Side-chain edits in a minibinder against a DUF7710 domain-containing protein

The target is a DUF7710 domain-containing protein.

Target sequence: MRDNAVVAEAARVTDDQQPPNVWIFHGDGAPFASGVFSNRQDAMAWIARHRLTGVVTEYPVGDGCYDIAVRDGHFRPSRPHHGTPHHVALFSPSNMSHCHVRDGREGHHYGDGDQPPP

Starting binder sequence: SRDAILGQFVQDLAEQGFSLSQIDEAQDLVRRSPAYRALKAELAAEYPELARGQRAELTNEQVAAINERAQPIFDEAAAEVDRRHPGERQPLAQ

Predicted complex (target, then binder):
């Protein structure tokens, strides 16, 4: 982490130092993401406006999915290929909060805890 | 999902070429499973660290033992998703 004693003290005074999150849209059948948004409302408004079908995923800025999952205890490396460049590069965002959307409408949400979906 | 047990499972499926939608469907099957709900209750009793949200305090051996107990439930869910979507895994990931 980039925090040292001087920077950390200044940051503790008045501000929440949580890294920003972004919402990234990946359309069904597309090989790449087509939208990045600084807040969920903007992502959903854009999805609704264009009546899009796909997945919107919330990513923290500043770390990759593999490192976040390991740090947070959601993935424990246990095989020789875990943590290799290939494995890290292909680590799925399935552990991140995400929402399926269809024809511009919110569908099922994942990543909100352990409760079964309704 | 941020269930560490399911976190392992979803990544195993990604490596096997399941799509995000297939992985989410498999998670739904596991979460709805009475066997999985019973296992989670047993694990919460056996591992106070899990009950307190302190998964990082578990040893690699403890995590491996937990994953081994969950594996039959995971295998059944993955097999069901394959049955529902025959041939739809991404062949290039295999």
């Amino acid at each position: 982490m980039r925090d040292n004693a001087v920077v950390a003290e200044a940051a503790r005074v008045t501000d929440d130092q949580q890294p920003p999150n972004v919402w990234i849209f990946h359309g069904d059948g597309a090989p790449f993401a087509s939208g990045v948004f600084s807040n969920r409302q903007d992502a959903m408004a854009w999805i609704a406006r264009h009546r899009l079908t796909g997945v919107v995923t919330e990513y923290p800025v500043g770390d990759g999915c593999y490192d976040i999952a390991v740090r947070d205890g959601h993935f424990r490396p246990s095989r020789p290929h875990h943590g290799t460049p290939h494995h890290v590069a292909l680590f799925s965002p399935s552990n991140m909060s995400h929402c399926h959307v269809r024809d511009g409408r919110e569908g099922h949400h994942y990543g909100d805890g352990d409760q079964p979906p309704p | 999902s941020r269930d560490a047990i399911l976190g392992q499972f979803v990544q195993d499926l990604a490596e096997q070429g399941f799509s995000l939608s297939q992985i989410d469907e498999a998670q739904d099957l596991v979460r709805r499973s009475p066997a999985y709900r019973a296992l989670k209750a047993e694990l919460a009793a056996e591992y106070p660290e899990l009950a307190r949200g302190q998964r990082a305090e578990l040893t690699n051996e403890q995590v491996a033992a937990i994953n081994e107990r969950a594996q039959p439930i995971f295998d059944e869910a993955a097999a069901e998703v394959d049955r529902r979507h025959p041939g739809e895994r991404q062949p290039l990931a295999q």

All structures and binding outcomes here are computed predictions, not experimental measurements.

Following the binder edits L to S at position 20 and D to S at position 24, the complex shows impaired predicted binding. Both sit in helix 2. Binder L20 rests against target V55, S94 and H98, a patch that serine is probably too small to cover. Binder S24 keeps the aspartate's hydrogen bonds to target H98 and H100, but lacks its charge. The starting design stands.

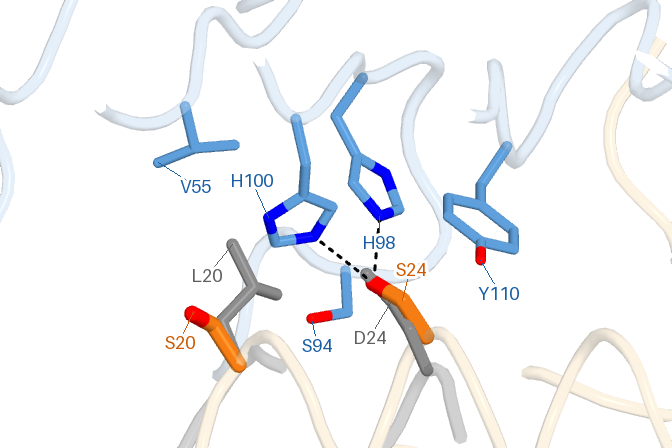
L to S at position 20 and D to S at position 24, with old side chains gray, new ones orange, and target V55, S94, H98, H100 and Y110 blue. Dashes in these pictures mark polar contacts in a single prediction; the text goes by what most predictions agree on, which may be fewer bonds.

Within the binder, changing A to K at position 14 and D to E at position 24 greatly decreases predicted affinity. Binder A14 only grazes target S92, whereas D24 hydrogen-bonds to target H98 and H100. The mutant cannot be placed reliably on the target, so no new contacts are available to explain the loss. Both edits are dropped.

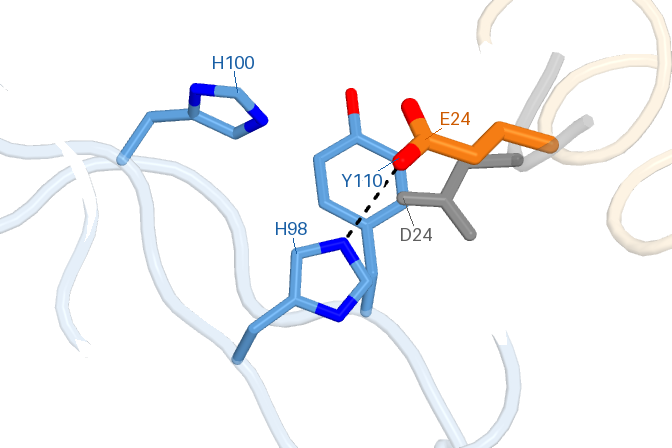
D to E at position 24, with target H98, H100 and Y110.

The next mutant combines Q to I at position 8, D to L at position 28 and R to M at position 31, and modeled binding appears about the same. Binder I8 still touches target F75 but cannot make glutamine's hydrogen bond to the target R76 backbone. Positions 28 and 31 exchange their contacts with target Y110 and P117 for packing against P116. Gains and losses may cancel, and the edits are not kept.

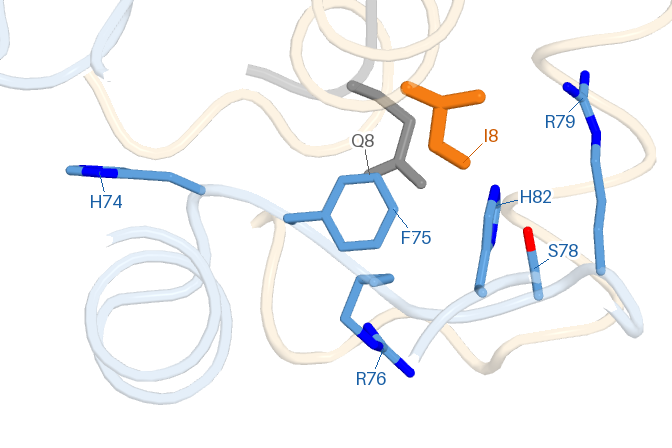
Q to I at position 8, near target F75 and R76.

With D to H at position 3, Q to R at position 8 and D to F at position 24 installed, the design is expected to be a far inferior binder. The original residues touch target D114, F75 and R76, and the H98 region, respectively. No dependable bound structure emerges, leaving the cause open, although phenylalanine cannot reproduce the hydrogen bonds of binder D24.

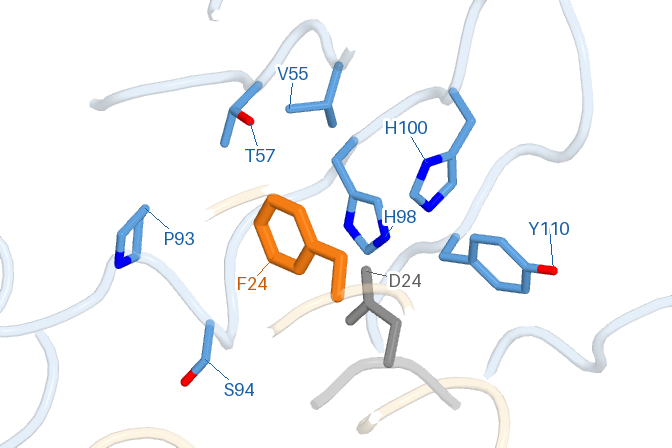
D to F at position 24, with target H98, H100 and Y110.

The mutant with Q to V at position 8, T to E at position 59 and N to V at position 60 is predicted to bind about as well as the start. Binder positions 8 and 60 give up hydrogen bonds to target R76, with V8 lying against target F75 and H82, and V60 against target S78. Position 59 stays peripheral. Packing seems to offset the lost bonds, and the start remains the best design so far.

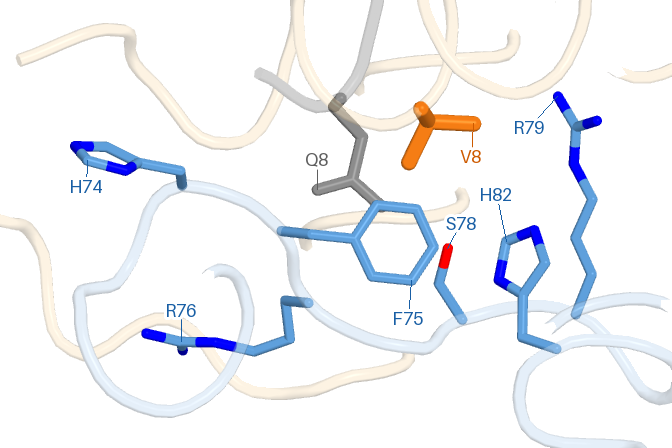
Q to V at position 8, near target F75, R76 and H82.

Following E to D at position 15 and L to V at position 20, the complex shows weaker computed binding. Each side chain is a carbon shorter. Binder D15 still hydrogen-bonds to target H87 but loses H81, while binder V20 meets target H100 in place of V55, S94 and H98. Reach may matter at either site, and neither edit is retained.

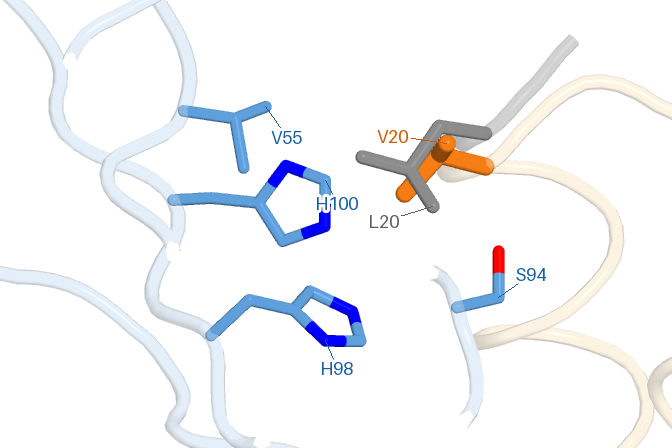
L to V at position 20, with target V55, S94, H98 and H100.

Changing Q to L at position 8 and R to Y at position 55 increases the binder's predicted affinity. In helix 1, L8 gives up the hydrogen bond to target R76 and presents a nonpolar surface to target F75, which binder A4 now also touches. The binder's loop residue Y55 keeps its backbone hydrogen bond to target R76 and adds packing against it, plausibly because aromatic rings pair well with arginine. Either edit could be responsible, and both enter the best design so far.

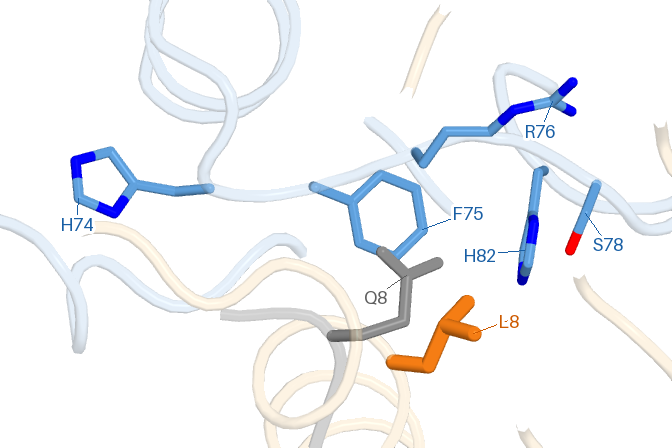
Q to L at position 8, near target F75 and R76.

Modeled next are S to D at position 21 and N to P at position 60, which appear to impair binding severely. Binder D21 gains a hydrogen bond to target H100, but P60 loses asparagine's hydrogen bond to target R76 and its contact with S78. Proline's constrained backbone may also alter how helix 5 sits. The pair is discarded.

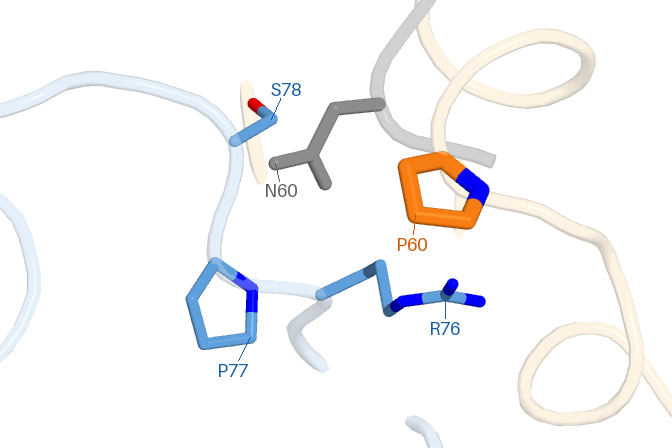
N to P at position 60, with target R76, P77 and S78.

With S to Y at position 21 and D to L at position 28 installed, the design is predicted to be a superior binder. Binder Y21 lies against target H100, which serine scarcely reaches, and binder L20 joins that contact. Binder L28 loses the aspartate's contacts with target Y110 and P117 and finds no lasting partner. Better coverage of the histidine is a plausible but unisolated cause. Both edits are carried forward.

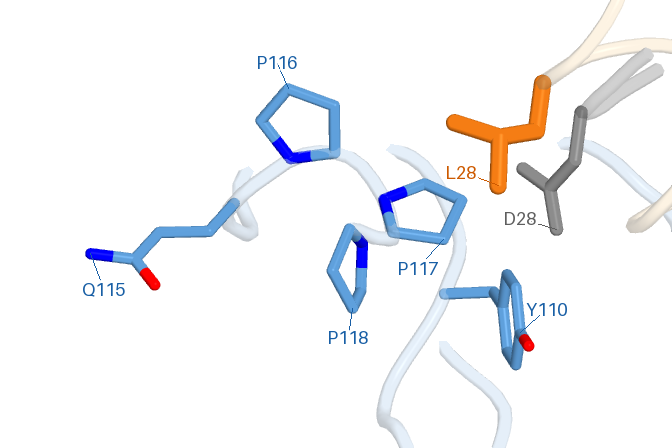
D to L at position 28, with target Y110, P116 and P117.

The mutant with L to K at position 20, Y to I at position 21 and E to F at position 25 is predicted to bind worse than the best design so far. Binder I21 still meets target H100, and F25 makes no stable contact. Binder K20 keeps target V55, H98 and H100 but loses S94, and its charge may be unwelcome where leucine fits.

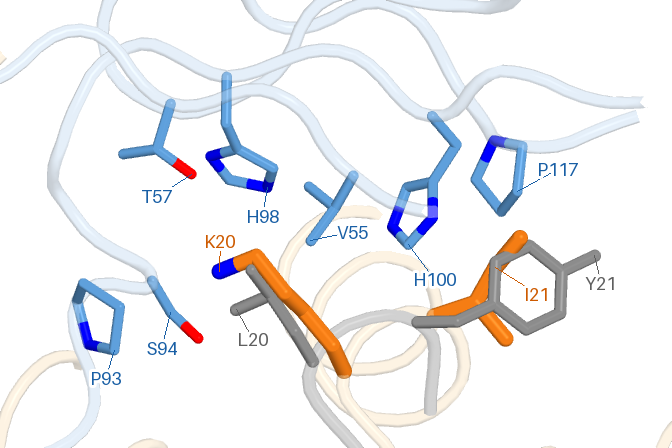
L to K at position 20 and Y to I at position 21, with target V55, S94, H98 and H100.

Following L to K at position 20 and Y to F at position 55, the complex shows impaired predicted binding. Binder F55 preserves tyrosine's contacts with target R76, whereas K20 retains only target V55, losing S94, H98 and H100. Lysine, shared with the previous mutant, is the likelier cause. Neither edit is kept.

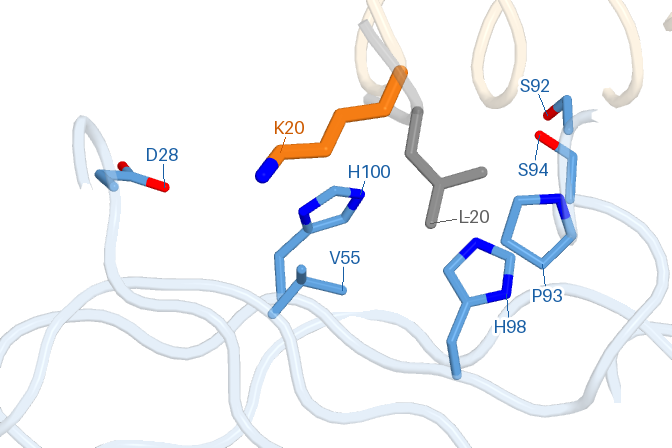
L to K at position 20, with target V55, S94, H98 and H100.

Within the binder, changing Q to M at position 22, Q to N at position 27 and G to Q at position 53 increases computed affinity. Positions 22 and 53 have no persistent target contact before or after, and N27 loses glutamine's hydrogen bond to target S94. Binder Q11 trades packing against target S92 for a further hydrogen bond to it. These contacts do not clearly explain the gain, but all three edits join the best design so far.

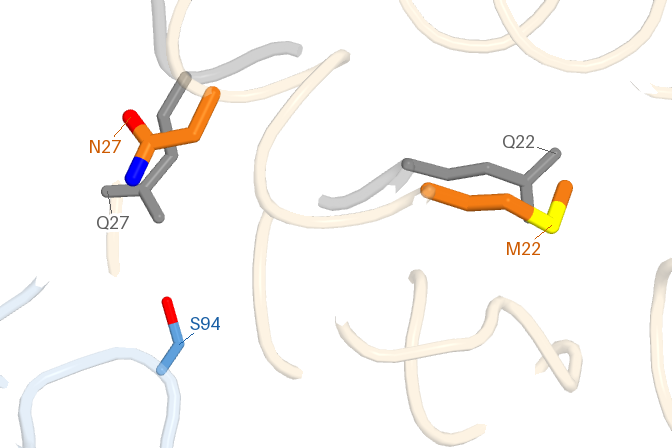
Q to N at position 27 and Q to M at position 22, with target S94.

Modeled together, A to P at position 4 and Y to K at position 21 appear to leave binding essentially unaffected. Binder P4 adds target H74 to its contact with F75. Binder K21 leaves target H100 for a salt bridge with the target's D28, and binder Y55 stops packing against target R76. The exchanges may balance, and the edits are not adopted.

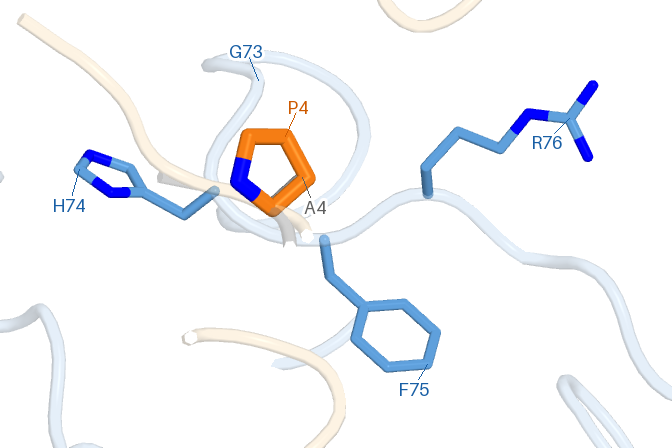
A to P at position 4, near target H74 and F75.

With Y to F at position 21 and V to L at position 63 installed, the design is expected to be a roughly equivalent binder. Binder F21 still meets target H100, and L63, like valine, rests against target R76 and S78. The tyrosine hydroxyl seems dispensable, and a slightly larger aliphatic group at position 63 tolerable. The best design so far is unchanged.

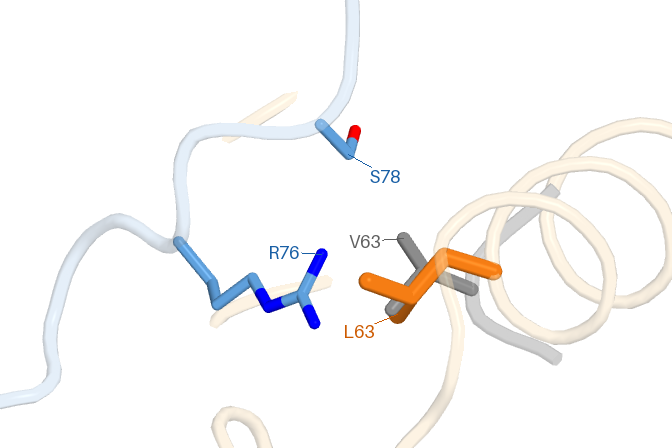
V to L at position 63, with target R76 and S78.

The mutant with Y to Q at position 21, V to E at position 63 and L to F at position 92 is predicted to bind worse and is set aside. Binder Q21 adds a hydrogen bond to target H100, and F92 settles against target L90. Binder E63 replaces valine's packing with a salt bridge to target R76 and a hydrogen bond to S78, while binder Y55 loses its packing against that arginine. The new polar bonds may not repay the lost packing and the cost of shedding water.

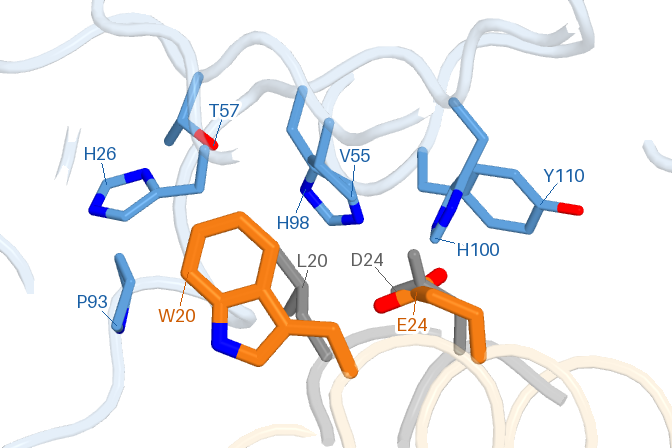
V to E at position 63, with target R76 and S78.

Correction of order: the mutant just described, and its edit at position 63, belong after the two that follow; all three are compared with the same best design so far. Following L to W at position 20, D to E at position 24 and Y to G at position 55, the complex shows greatly impaired predicted binding. Binder W20 moves from target S94, H98 and H100 to V55, T57 and P93. Binder E24 loses the hydrogen bond to target H100, and G55 all but releases target R76.

Within the binder, changing D to H at position 24 and A to R at position 38 sharply decreases predicted affinity. Position 38 makes no lasting contact either way. Binder H24 hydrogen-bonds to target T57 instead of H98 and H100, and binder L20 loses both histidines, suggesting that the larger ring disrupts this site.

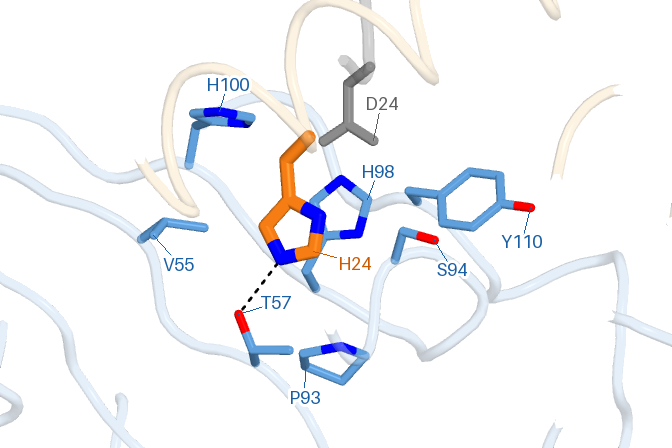
D to H at position 24, with target T57, H98 and H100.

Here in the sequence falls the mutant with Y to Q at position 21, V to E at position 63 and L to F at position 92, whose weaker predicted binding leaves the best design so far in place.

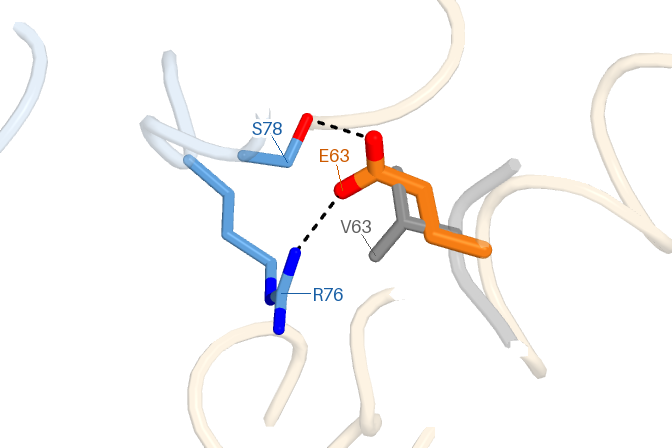
V to E at position 63, with target R76 and S78.

Modeled together, L to E at position 8, Y to F at position 21 and N to P at position 60 appear to impair binding severely. Binder E8 leaves target F75 for S78, H82 and a salt bridge with R79. Binder P60 and Y55 lose their hydrogen bonds to target R76. Since F21 keeps target H100 and is tolerated in another mutant, glutamate and proline are the likelier causes.

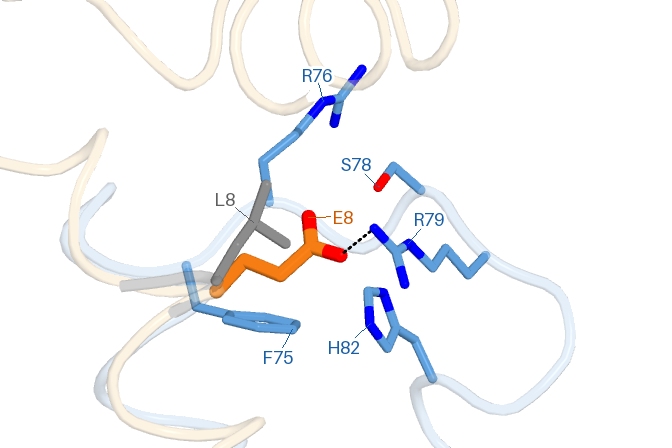
L to E at position 8, with target F75, S78, R79 and H82.

With Q to W at position 11, V to Y at position 63 and N to S at position 67 installed, the design is expected to be a far inferior binder. Binder W11 spreads beyond target F75, F91 and S92 to A69, H74, S94 and N95, while positions 63 and 67 keep their partners. Binder R2 and A4 lose target D72 and F75, respectively, so added bulk may displace the start of helix 1.

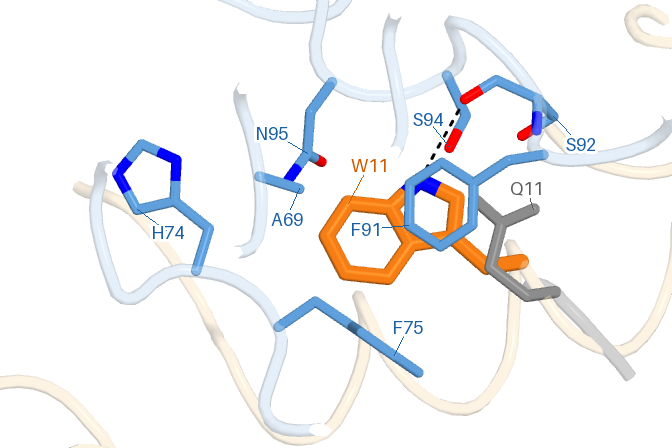
Q to W at position 11, with target F75, F91 and S92.

The best design overall, predicted to bind far better than the start, carries the new residues L8, Y21, M22, N27, L28, Q53 and Y55.

Final binder sequence: SRDAILGLFVQDLAEQGFSLYMIDEANLLVRRSPAYRALKAELAAEYPELARQQYAELTNEQVAAINERAQPIFDEAAAEVDRRHPGERQPLAQ

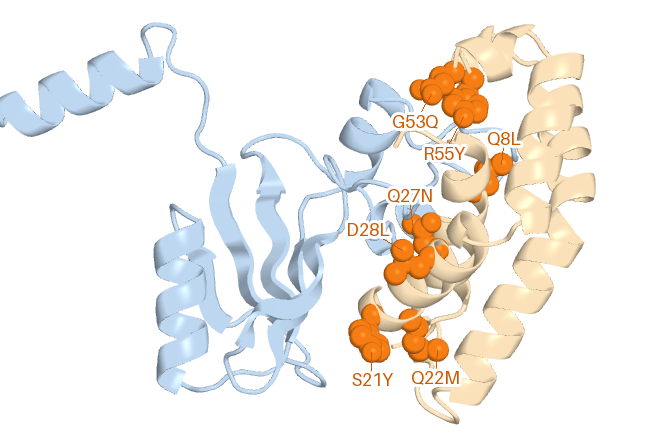
The final complex, with the target pale blue, the binder pale orange and side chains that differ from the start as orange spheres.

Because the edits come in groups, preferences at single positions are inferences. Against target H98 and H100, the predictions favor leucine at binder position 20 and a short, hydrogen-bonding aspartate at 24, and every mutant replacing either fares worse. An aromatic ring suits position 21, though lysine seems tolerated. Around target F75, they favor a nonpolar side chain at binder position 8, with binder Q11 and E15 retained for hydrogen bonds to target S92 and H81. Around target R76, they favor tyrosine at binder position 55, asparagine or perhaps valine at 60, and a modest aliphatic group at 63. They disfavor proline at 60, charge at 8 or 20, and bulky rings at 11, 20 or 24.